Q: How does a binder grip a surface crowded with negative charge? This site on DNA primase from Bacteroidota, whose sequence here may be just one domain, scatters a few hydrophobic side chains among many aspartates and glutamates.

The target sequence is: MKRIIIDHSKVTDEILNIIMEDYPDGYTDRDVLKFKNHKGELIEALEIKLGEDIYLVKVGTKLDKAIDNFVEENEDEDNEPADDLEVDEDLLKGEDSDDDED

The starting design, a 94-residue helical minibinder, is: SLFEKYFEKAKELLRRLYERLGGVYEGVPPGKTFRVYIEVVRKTSIRELRIIIKILEKAKRAAPKNMSPAERRKLINAKYQIKKFRKVLREKLQ

Modelled complex:
């Protein structure tokens, strides 16, 4: 088992998918590991397990931008019209009787 | 905020659907919740899935321009969820 520190430029799509799936509400400060490297610099990273290895992905605006770009790259393929703005919040309250036309 | 209202509403609906399908929410490890939600939406009706997607779309549209880093990360996850749930919806419509 290895602990490998990487920054945003070395993050693969596989690691990005794991981040998105492991932190479905976005990572928080409680998720961030904080430690000092051999130069005494404070490193803030997310712990991502991939196989038997542990990747310590450095957090910051550059990582957040990499995640944003990853999500945005595939967004255009699924573009839907804005006609789905009409959401009735009560629809799920009648879910047991699929006919809540009342 | 309005973004947070819609985002949490979508998560609540996913939780209700999971429990209705016989799931025990307490049995899902914290880092696996999204994978459980994908399995849930594969089993829900087209109508229910459309409602979830529309609520997430409302959350996305309600996002303020001045977001904290934590709020921005939630927005990015909402966009990711919309994309994945729309893929499931397309599969159901085939």
């Amino acid at each position: 088992m290895k602990r490998i520190i990487i920054d945003h430029s070395k993050v693969t799509d596989e690691i990005l998918n794991i981040i998105m799936e492991d932190y479905p509400d976005g990572y928080t400060d409680r998720d961030v590991l904080k430690f000092k490297n051999h130069k005494g610099e404070l490193i803030e990273a997310l712990e991502i397990k991939l196989g038997e290895d542990i990747y310590l992905v450095k957090v910051g605006t550059k990582l957040d931008k990499a995640i944003d770009n990853f999500v945005e790259e595939n967004e255009d393929e699924d573009n839907e019209p804005a006609d789905d703005l009409e959401v009735d919040e009560d629809l799920l309250k009648g879910e047991d009787s699929d006919d809540d036309e009342d | 905020s309005l973004f947070e209202k819609y985002f949490e509403k979508a998560k609540e609906l996913l939780r209700r659907l999971y429990e209705r399908l016989g799931g025990v929410y307490e049995g899902v490890p914290p880092g696996k919740t999204f994978r459980v939600y994908i399995e849930v939406v594969r089993k829900t009706s087209i109508r229910e899935l459309r409602i979830i997607i529309k609520i997430l779309e409302k959350a996305k549209r309600a996002a303020p321009k001045n977001m904290s880093p934590a709020e921005r990360r939630k927005l990015i996850n909402a966009k990711y969820q919309i994309k994945k749930f729309r893929k499931v919806l397309r599969e159901k419509l085939q």

A: Carboxylates are costly to take out of water unless they find a positive charge or a hydrogen-bond donor, while nonpolar patches benefit from being covered. The starting binder lays helix 4 over the target's Met20, Ile67 and Val71, with lysines and arginines meeting the surrounding acids. Every structure and every effect on binding described here comes from computation, not experiment.

Q: Each variant is built on the best design so far, the reference. What happens with the binder edits Glu48→Tyr and Tyr80→Lys?

A: Computed binding goes down sharply, and the starting design remains the reference. Glu48, in helix 3, has no stable partner, but Tyr80, in helix 4, covers the target's Met20 and Val71. Putting a charge on that nonpolar patch is a plausible cause, although the edits come together and the variant cannot be reliably placed on the target.

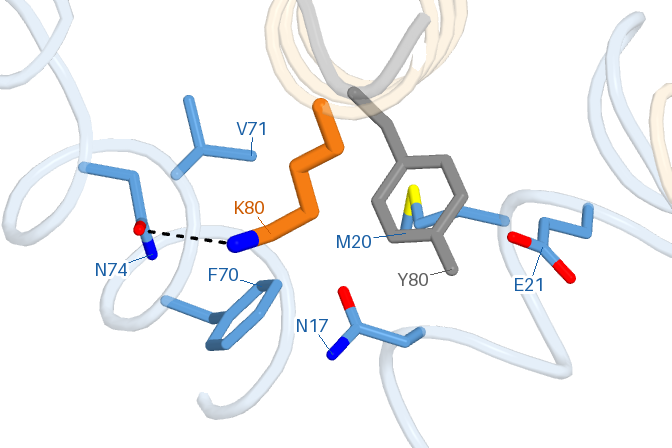
Binder edit Tyr80→Lys, with the old side chain in gray, the new one in orange, and target residues including Met20 and Val71 in blue. The close-ups each come from a single predicted structure, whose polar contacts are dashed; a bond that most other predictions lack is treated as absent in the text.

Q: What about Tyr6→Glu with Lys79→Tyr?

A: This variant comes out behind in the prediction. In the reference, Tyr6 of helix 1 grazes the target's Glu89, and Lys79 of helix 4 forms a salt bridge with its Glu72. The new arrangement is uncertain, but adding an acid while removing a base probably suits this surface poorly.

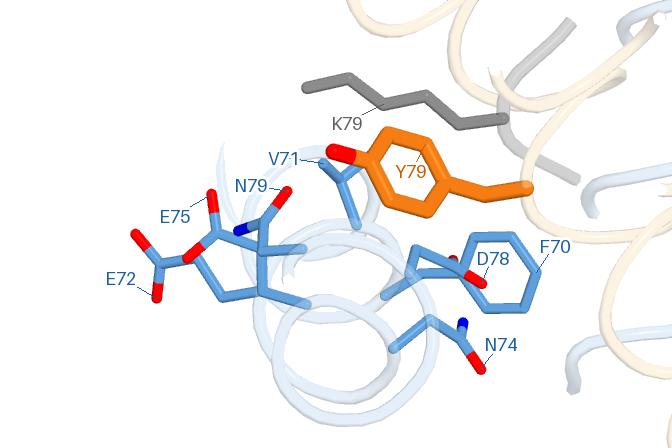
Lys79→Tyr beside target residues including Val71, Glu72 and Glu75.

Q: And Arg47→Ile with Arg73→Leu?

A: The pair falls far behind in the prediction, with no dependable pose. Arg47, in helix 3, holds nothing steadily at this stage. Arg73, in helix 4, lies against the target's Tyr27, hydrogen-bonds to its backbone and pairs with target Asp64. Leucine cannot do that polar work, which may explain the loss.

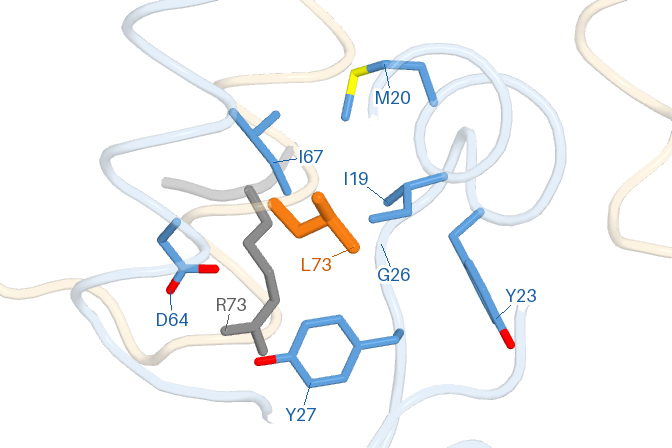
Arg73→Leu among target residues including Tyr27, Asp64 and Ile67.

Q: How do Lys9→Met and Lys11→His fare, both in helix 1?

A: Computed binding goes up, and this variant becomes the reference. Position 9 trades a salt bridge with the target's Glu89 for packing against its Leu92, a natural partner for methionine's flexible, nonpolar chain. Position 11 still meets target Asp25, now through a hydrogen bond instead of a salt bridge. The hydrophobic contact may be the benefit, but neither edit is tested alone.

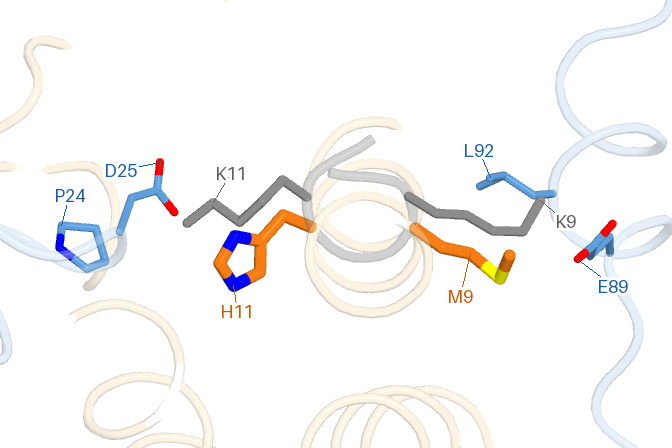
Lys9→Met and Lys11→His with the target's Pro24, Asp25, Glu89 and Leu92.

Q: What does Glu4→Met do in the same helix?

A: It comes out behind in the prediction and is dropped. Neither side chain has a lasting contact with the target. The binder shifts, bringing Arg73 against target Asp64 and letting Lys74 hydrogen-bond to the backbone of target Asp25, while Lys54 leaves target Val87. These changes offer no clear explanation.

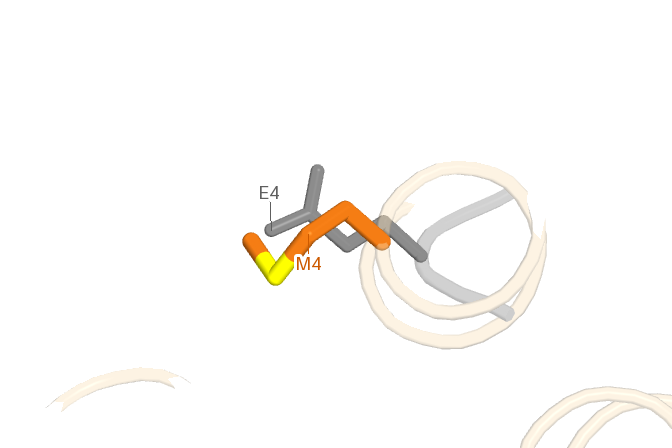
Glu4→Met, with no target residue near enough to draw.

Q: What comes of Leu13→Arg plus Phe34→Trp?

A: Computed binding goes down a long way. Leu13, in helix 1, has no firm target contact in this reference, while Phe34, in helix 2, rests against the target's Glu21. The larger ring might not fit, or arginine might disturb the binder's own packing. Without a trustworthy pose, both remain guesses.

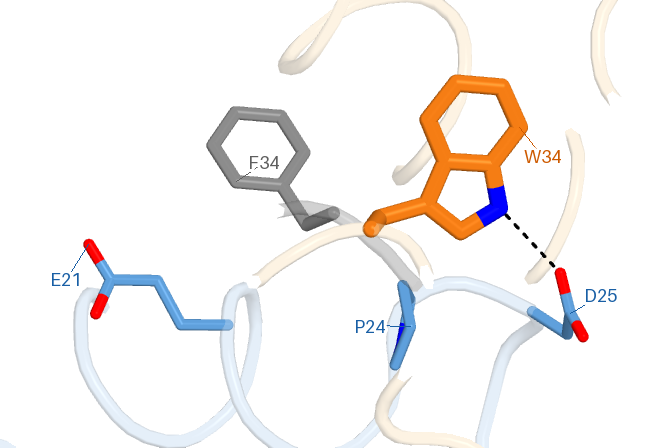
Phe34→Trp near the target's Glu21, Pro24 and Asp25.

Q: How about Arg16→Leu and Gln81→Tyr?

A: The prediction puts them far behind and leaves the binder's position unsettled. Arg16, in helix 1, only brushes the target's Lys93 and Glu95. Gln81, in helix 4, donates a hydrogen bond to the backbone of target Pro24. A bulky tyrosine may be unable to reproduce that geometry, though the lost positive charge could matter too.

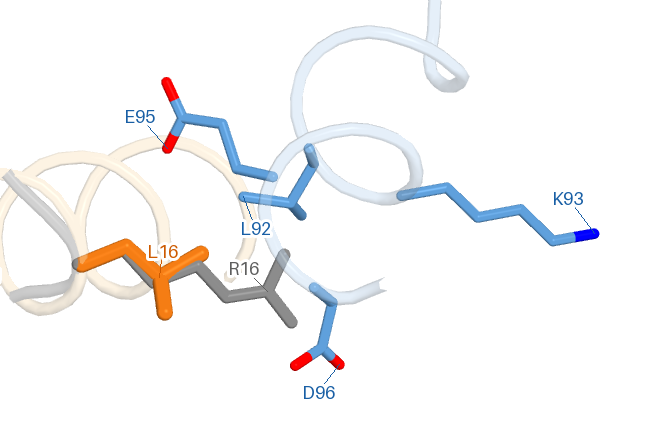
Arg16→Leu, with the variant overlaid on the earlier design's pose, near target Leu92, Lys93, Glu95 and Asp96.

Q: Suppose the edits are Lys5→Arg and Arg73→Met?

A: Computed binding goes down steeply, and no reliable pose emerges. Lys5, in helix 1, has no regular partner, and its edit preserves the charge. Methionine at 73 retains a long chain but cannot bond to the target's Tyr27 backbone or Asp64 as arginine does. Both nonpolar replacements thus suggest that Arg73's charged tip matters, although each comes with another edit.

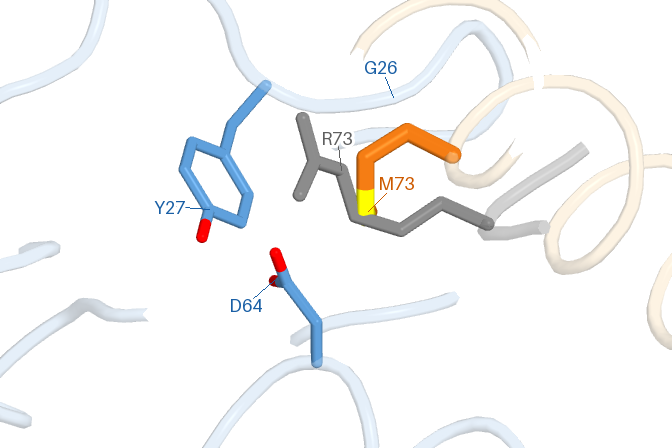
Arg73→Met with the target's Gly26, Tyr27 and Asp64.

Q: What follows from Tyr37→Lys with Lys84→Ser?

A: This variant also lands far behind in the prediction, so the reference stands. Tyr37, in helix 2, just skims the target's Pro24, as Lys84, in helix 4, does its Asn17. Such light contacts do not explain the drop, and the variant's own are too uncertain to read.

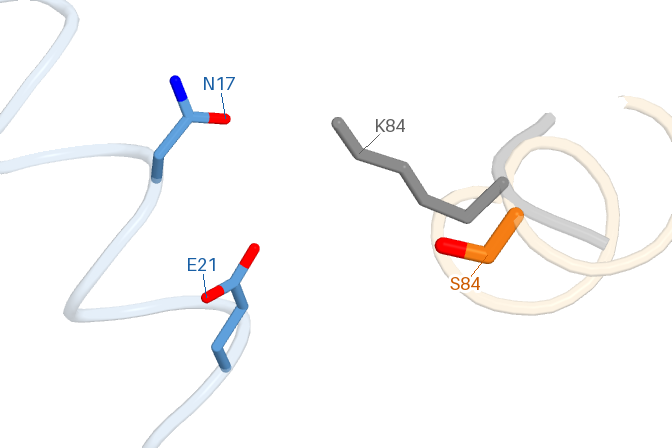
Lys84→Ser, with the variant overlaid on the earlier design's pose, near target Asn17 and Glu21.

Q: And Gly31→Lys, in helix 2?

A: It comes out ahead in the prediction and joins Met9 and His11 in the reference. Glycine hardly reaches the target's Glu21 and Asp22. With the pose adjusted, lysine lies along target Asp22 and Tyr23. It probably helps by supplying a chain to pack with and a positive charge beside an acid; replacing glycine may also steady the helix.

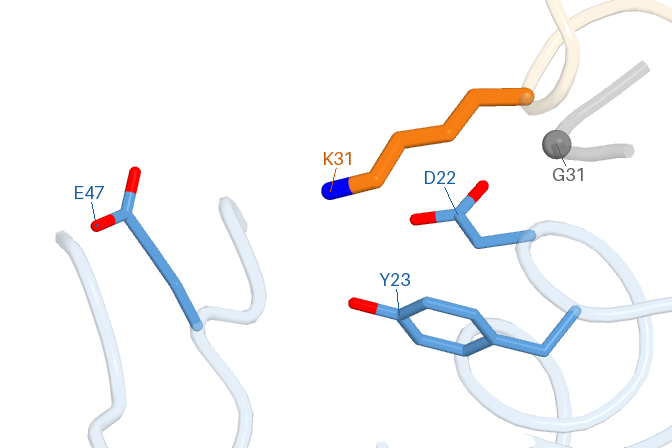
Gly31→Lys beside the target's Asp22, Tyr23 and Glu47.

Q: What happens with Arg47→Ser and Arg72→Ile?

A: Computed binding goes down heavily. In the current reference, Arg47 leans on the target's Leu91, and Arg72, in helix 4, pairs with its Asp68. Neither replacement keeps a contact. The binder also moves, pulling Lys31 and Thr33 off the target's Asp22 to Pro24 stretch. New contacts, including a salt bridge from binder Lys79 to target Asp68, apparently fail to compensate.

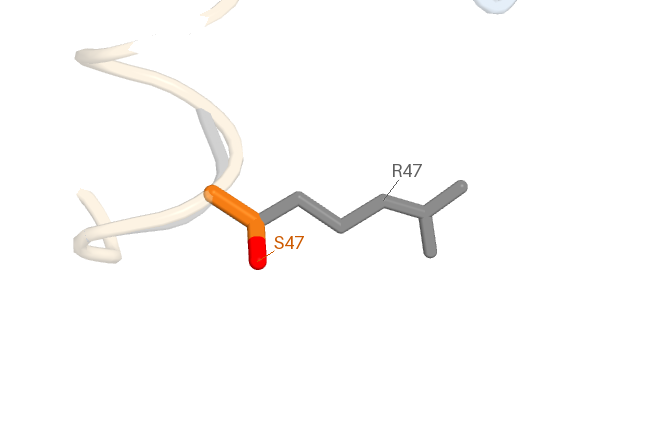
Arg47→Ser, with the old binder overlaid on the new pose and no target residue close enough to show.

Q: How does Lys31→Met do alongside Arg47→Val?

A: The variant ends up far behind in the prediction. Met31 gives up the target's Asp22 and Tyr23 and only grazes its Pro24, while Val47 loses target Leu91. In the shifted pose, binder Arg50 gains target Leu85, but binder Thr33 leaves Pro24. Length without charge may be insufficient at 31, though the loss of Arg47 could equally be responsible.

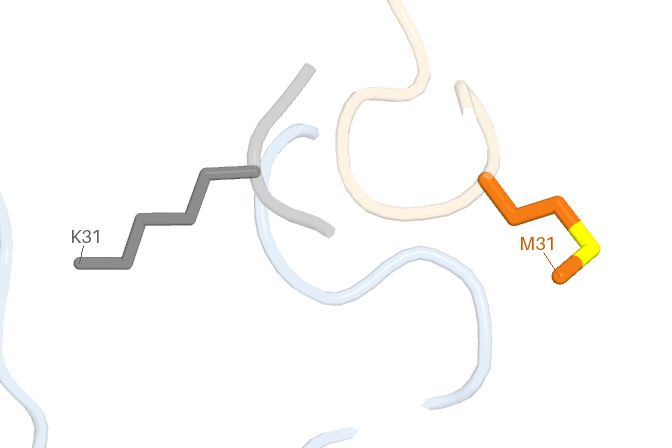
Lys31→Met, with the old binder overlaid on the new pose and no target residue within drawing range.

Q: What about His11→Lys with Thr44→Val?

A: Computed binding goes up, and both edits enter the reference. The restored Lys11 lies against the target's Asp25 and regains its salt bridge. Lysine is more dependably charged than histidine, so it plausibly suits that acid better. Position 44, in a binder loop, has no steady contact before or after. Still, the pose shifts and binder Arg50 settles on target Leu85, so the credit cannot be assigned to one edit.

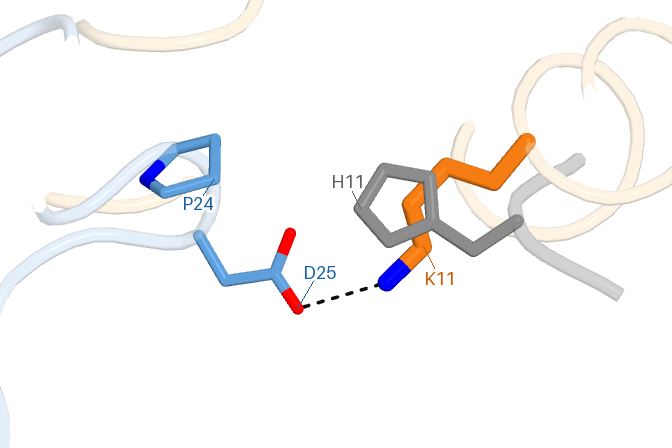
His11→Lys next to the target's Pro24 and Asp25.

Q: What does Ile55→Leu do in helix 3?

A: Computed binding stays about level, and the reference keeps isoleucine. Leucine reaches the target's Val87, where isoleucine has no consistent contact, but binder Arg50 loses target Leu85. The gain and loss may cancel.

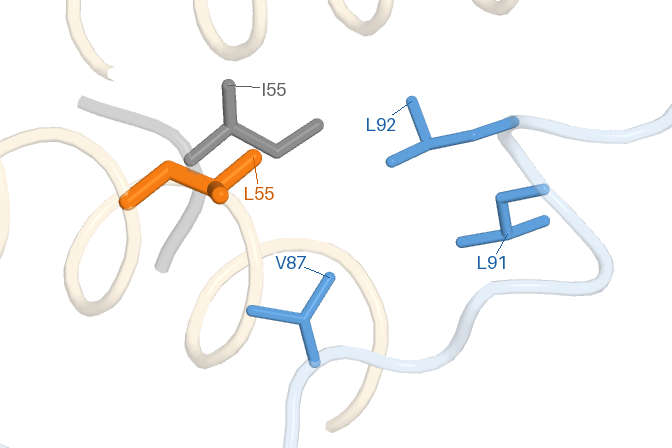
Ile55→Leu with the target's Val87, Leu91 and Leu92.

Q: And Glu4→Met combined with Val41→Leu?

A: Together they come out far behind in the prediction. Neither position 4 nor position 41, in helix 2, engages the target before or after. The binder repositions: Thr33 and Gln81 lose target Pro24, while Lys74 finds the backbone of target Asp25 and Lys84 pairs with target Glu21. The effect seems indirect, and Glu4→Met is already unfavorable alone in an earlier reference.

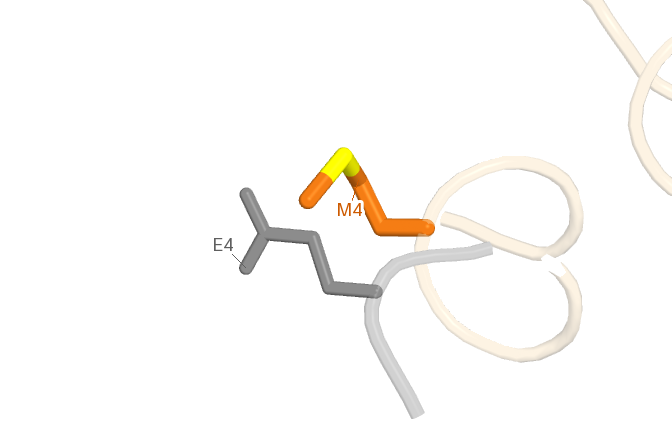
Glu4→Met in this paired variant, with no target residue close enough to appear.

Q: How does Ile55→Ser fare?

A: Computed binding goes down by a wide margin. Neither residue holds the target, yet the pose changes. Binder Lys31 and Thr33 lose the target's Asp22 to Pro24 stretch, while binder Phe34 and Asn77 gain hydrogen bonds to the target backbone. Since leucine is tolerated here, hydrophobic bulk at 55 may support the binder's own helix packing.

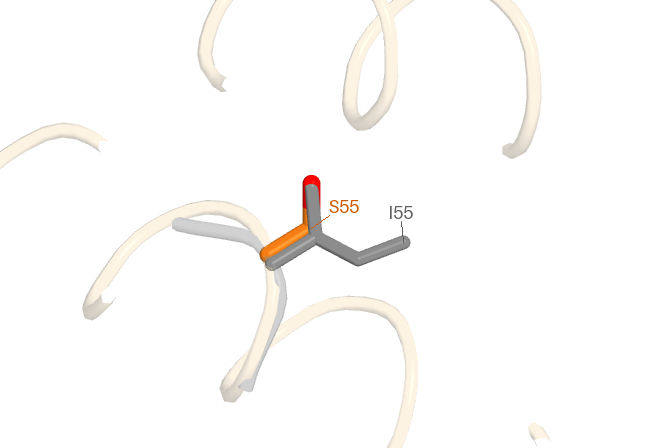
Ile55→Ser, with the old binder overlaid on the new pose and no target residue near enough to show.

Q: What about Val41→Leu with Ile55→Leu?

A: The prediction leaves this pair far behind, without a credible pose. Neither original residue has a steady target contact. Because Ile55→Leu alone changes little, suspicion falls on Leu41 or on the combination, perhaps through crowding within the binder.

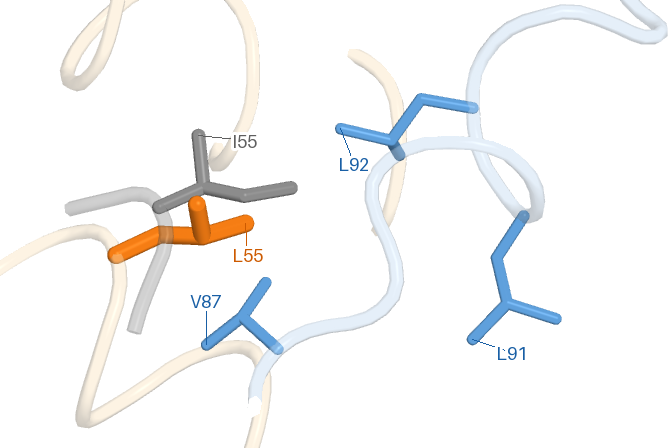
Ile55→Leu in this paired variant, near target Val87, Leu91 and Leu92.

Q: And Lys83→Asp, in helix 4?

A: It comes out roughly even in the prediction, so the reference is unchanged. Lysine rests against the target's Asn74, which aspartate scarcely reaches. The charge reversal may be tolerated because Lys83 has no salt bridge to lose.

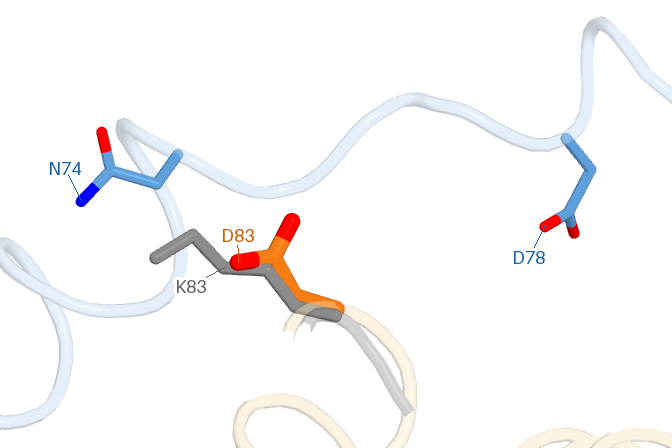
Lys83→Asp beside the target's Asn74 and Asp78.

Q: Which design is best overall?

A: The one carrying Lys9→Met, Gly31→Lys and Thr44→Val, with position 11 back at lysine. It comes out far ahead of the start in the prediction, with a confidently modelled interface.

Its sequence is: SLFEKYFEMAKELLRRLYERLGGVYEGVPPKKTFRVYIEVVRKVSIRELRIIIKILEKAKRAAPKNMSPAERRKLINAKYQIKKFRKVLREKLQ

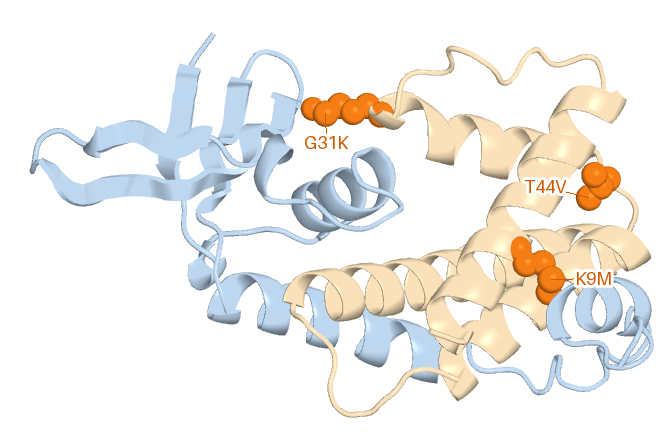
The whole final complex, with the target in pale blue, the binder in pale orange and the side chains that differ from the start as orange spheres.

Q: So what does this target want from a binder?

A: The predictions favor nonpolar contacts surrounded by well-placed positive charges. Helix 4 carries much of the interface. Its aromatic Tyr80 covers target Met20 and Val71 and hydrogen-bonds to target Asn17 and Glu21, with the binder's Ile76 and Asn77 packed alongside. The amide of Gln81 meets the target's Pro24 backbone, and Arg73 engages target Tyr27 and Asp64. The binder's Lys60, Arg72, Lys79 and Arg90 pair with further acids.

Elsewhere, they favor lysine at 11 for target Asp25, and lysine at 31, which in the final design both packs against target Asp22 and forms a salt bridge with it. Nonpolar side chains at 9, 13 and 51 meet the target's Leu91 and Leu92. Of the retained edits, only Gly31→Lys shows its benefit in isolation.

They disfavor variants that strip the charge from salt-bridging residues on helix 4, put a charge at 80, or enlarge 34 or 81, though all that evidence comes from paired edits. They also favor keeping the binder's Glu4, Val41 and a hydrophobic residue at 55, since a side chain with no steady target contact can still influence how the binder sits.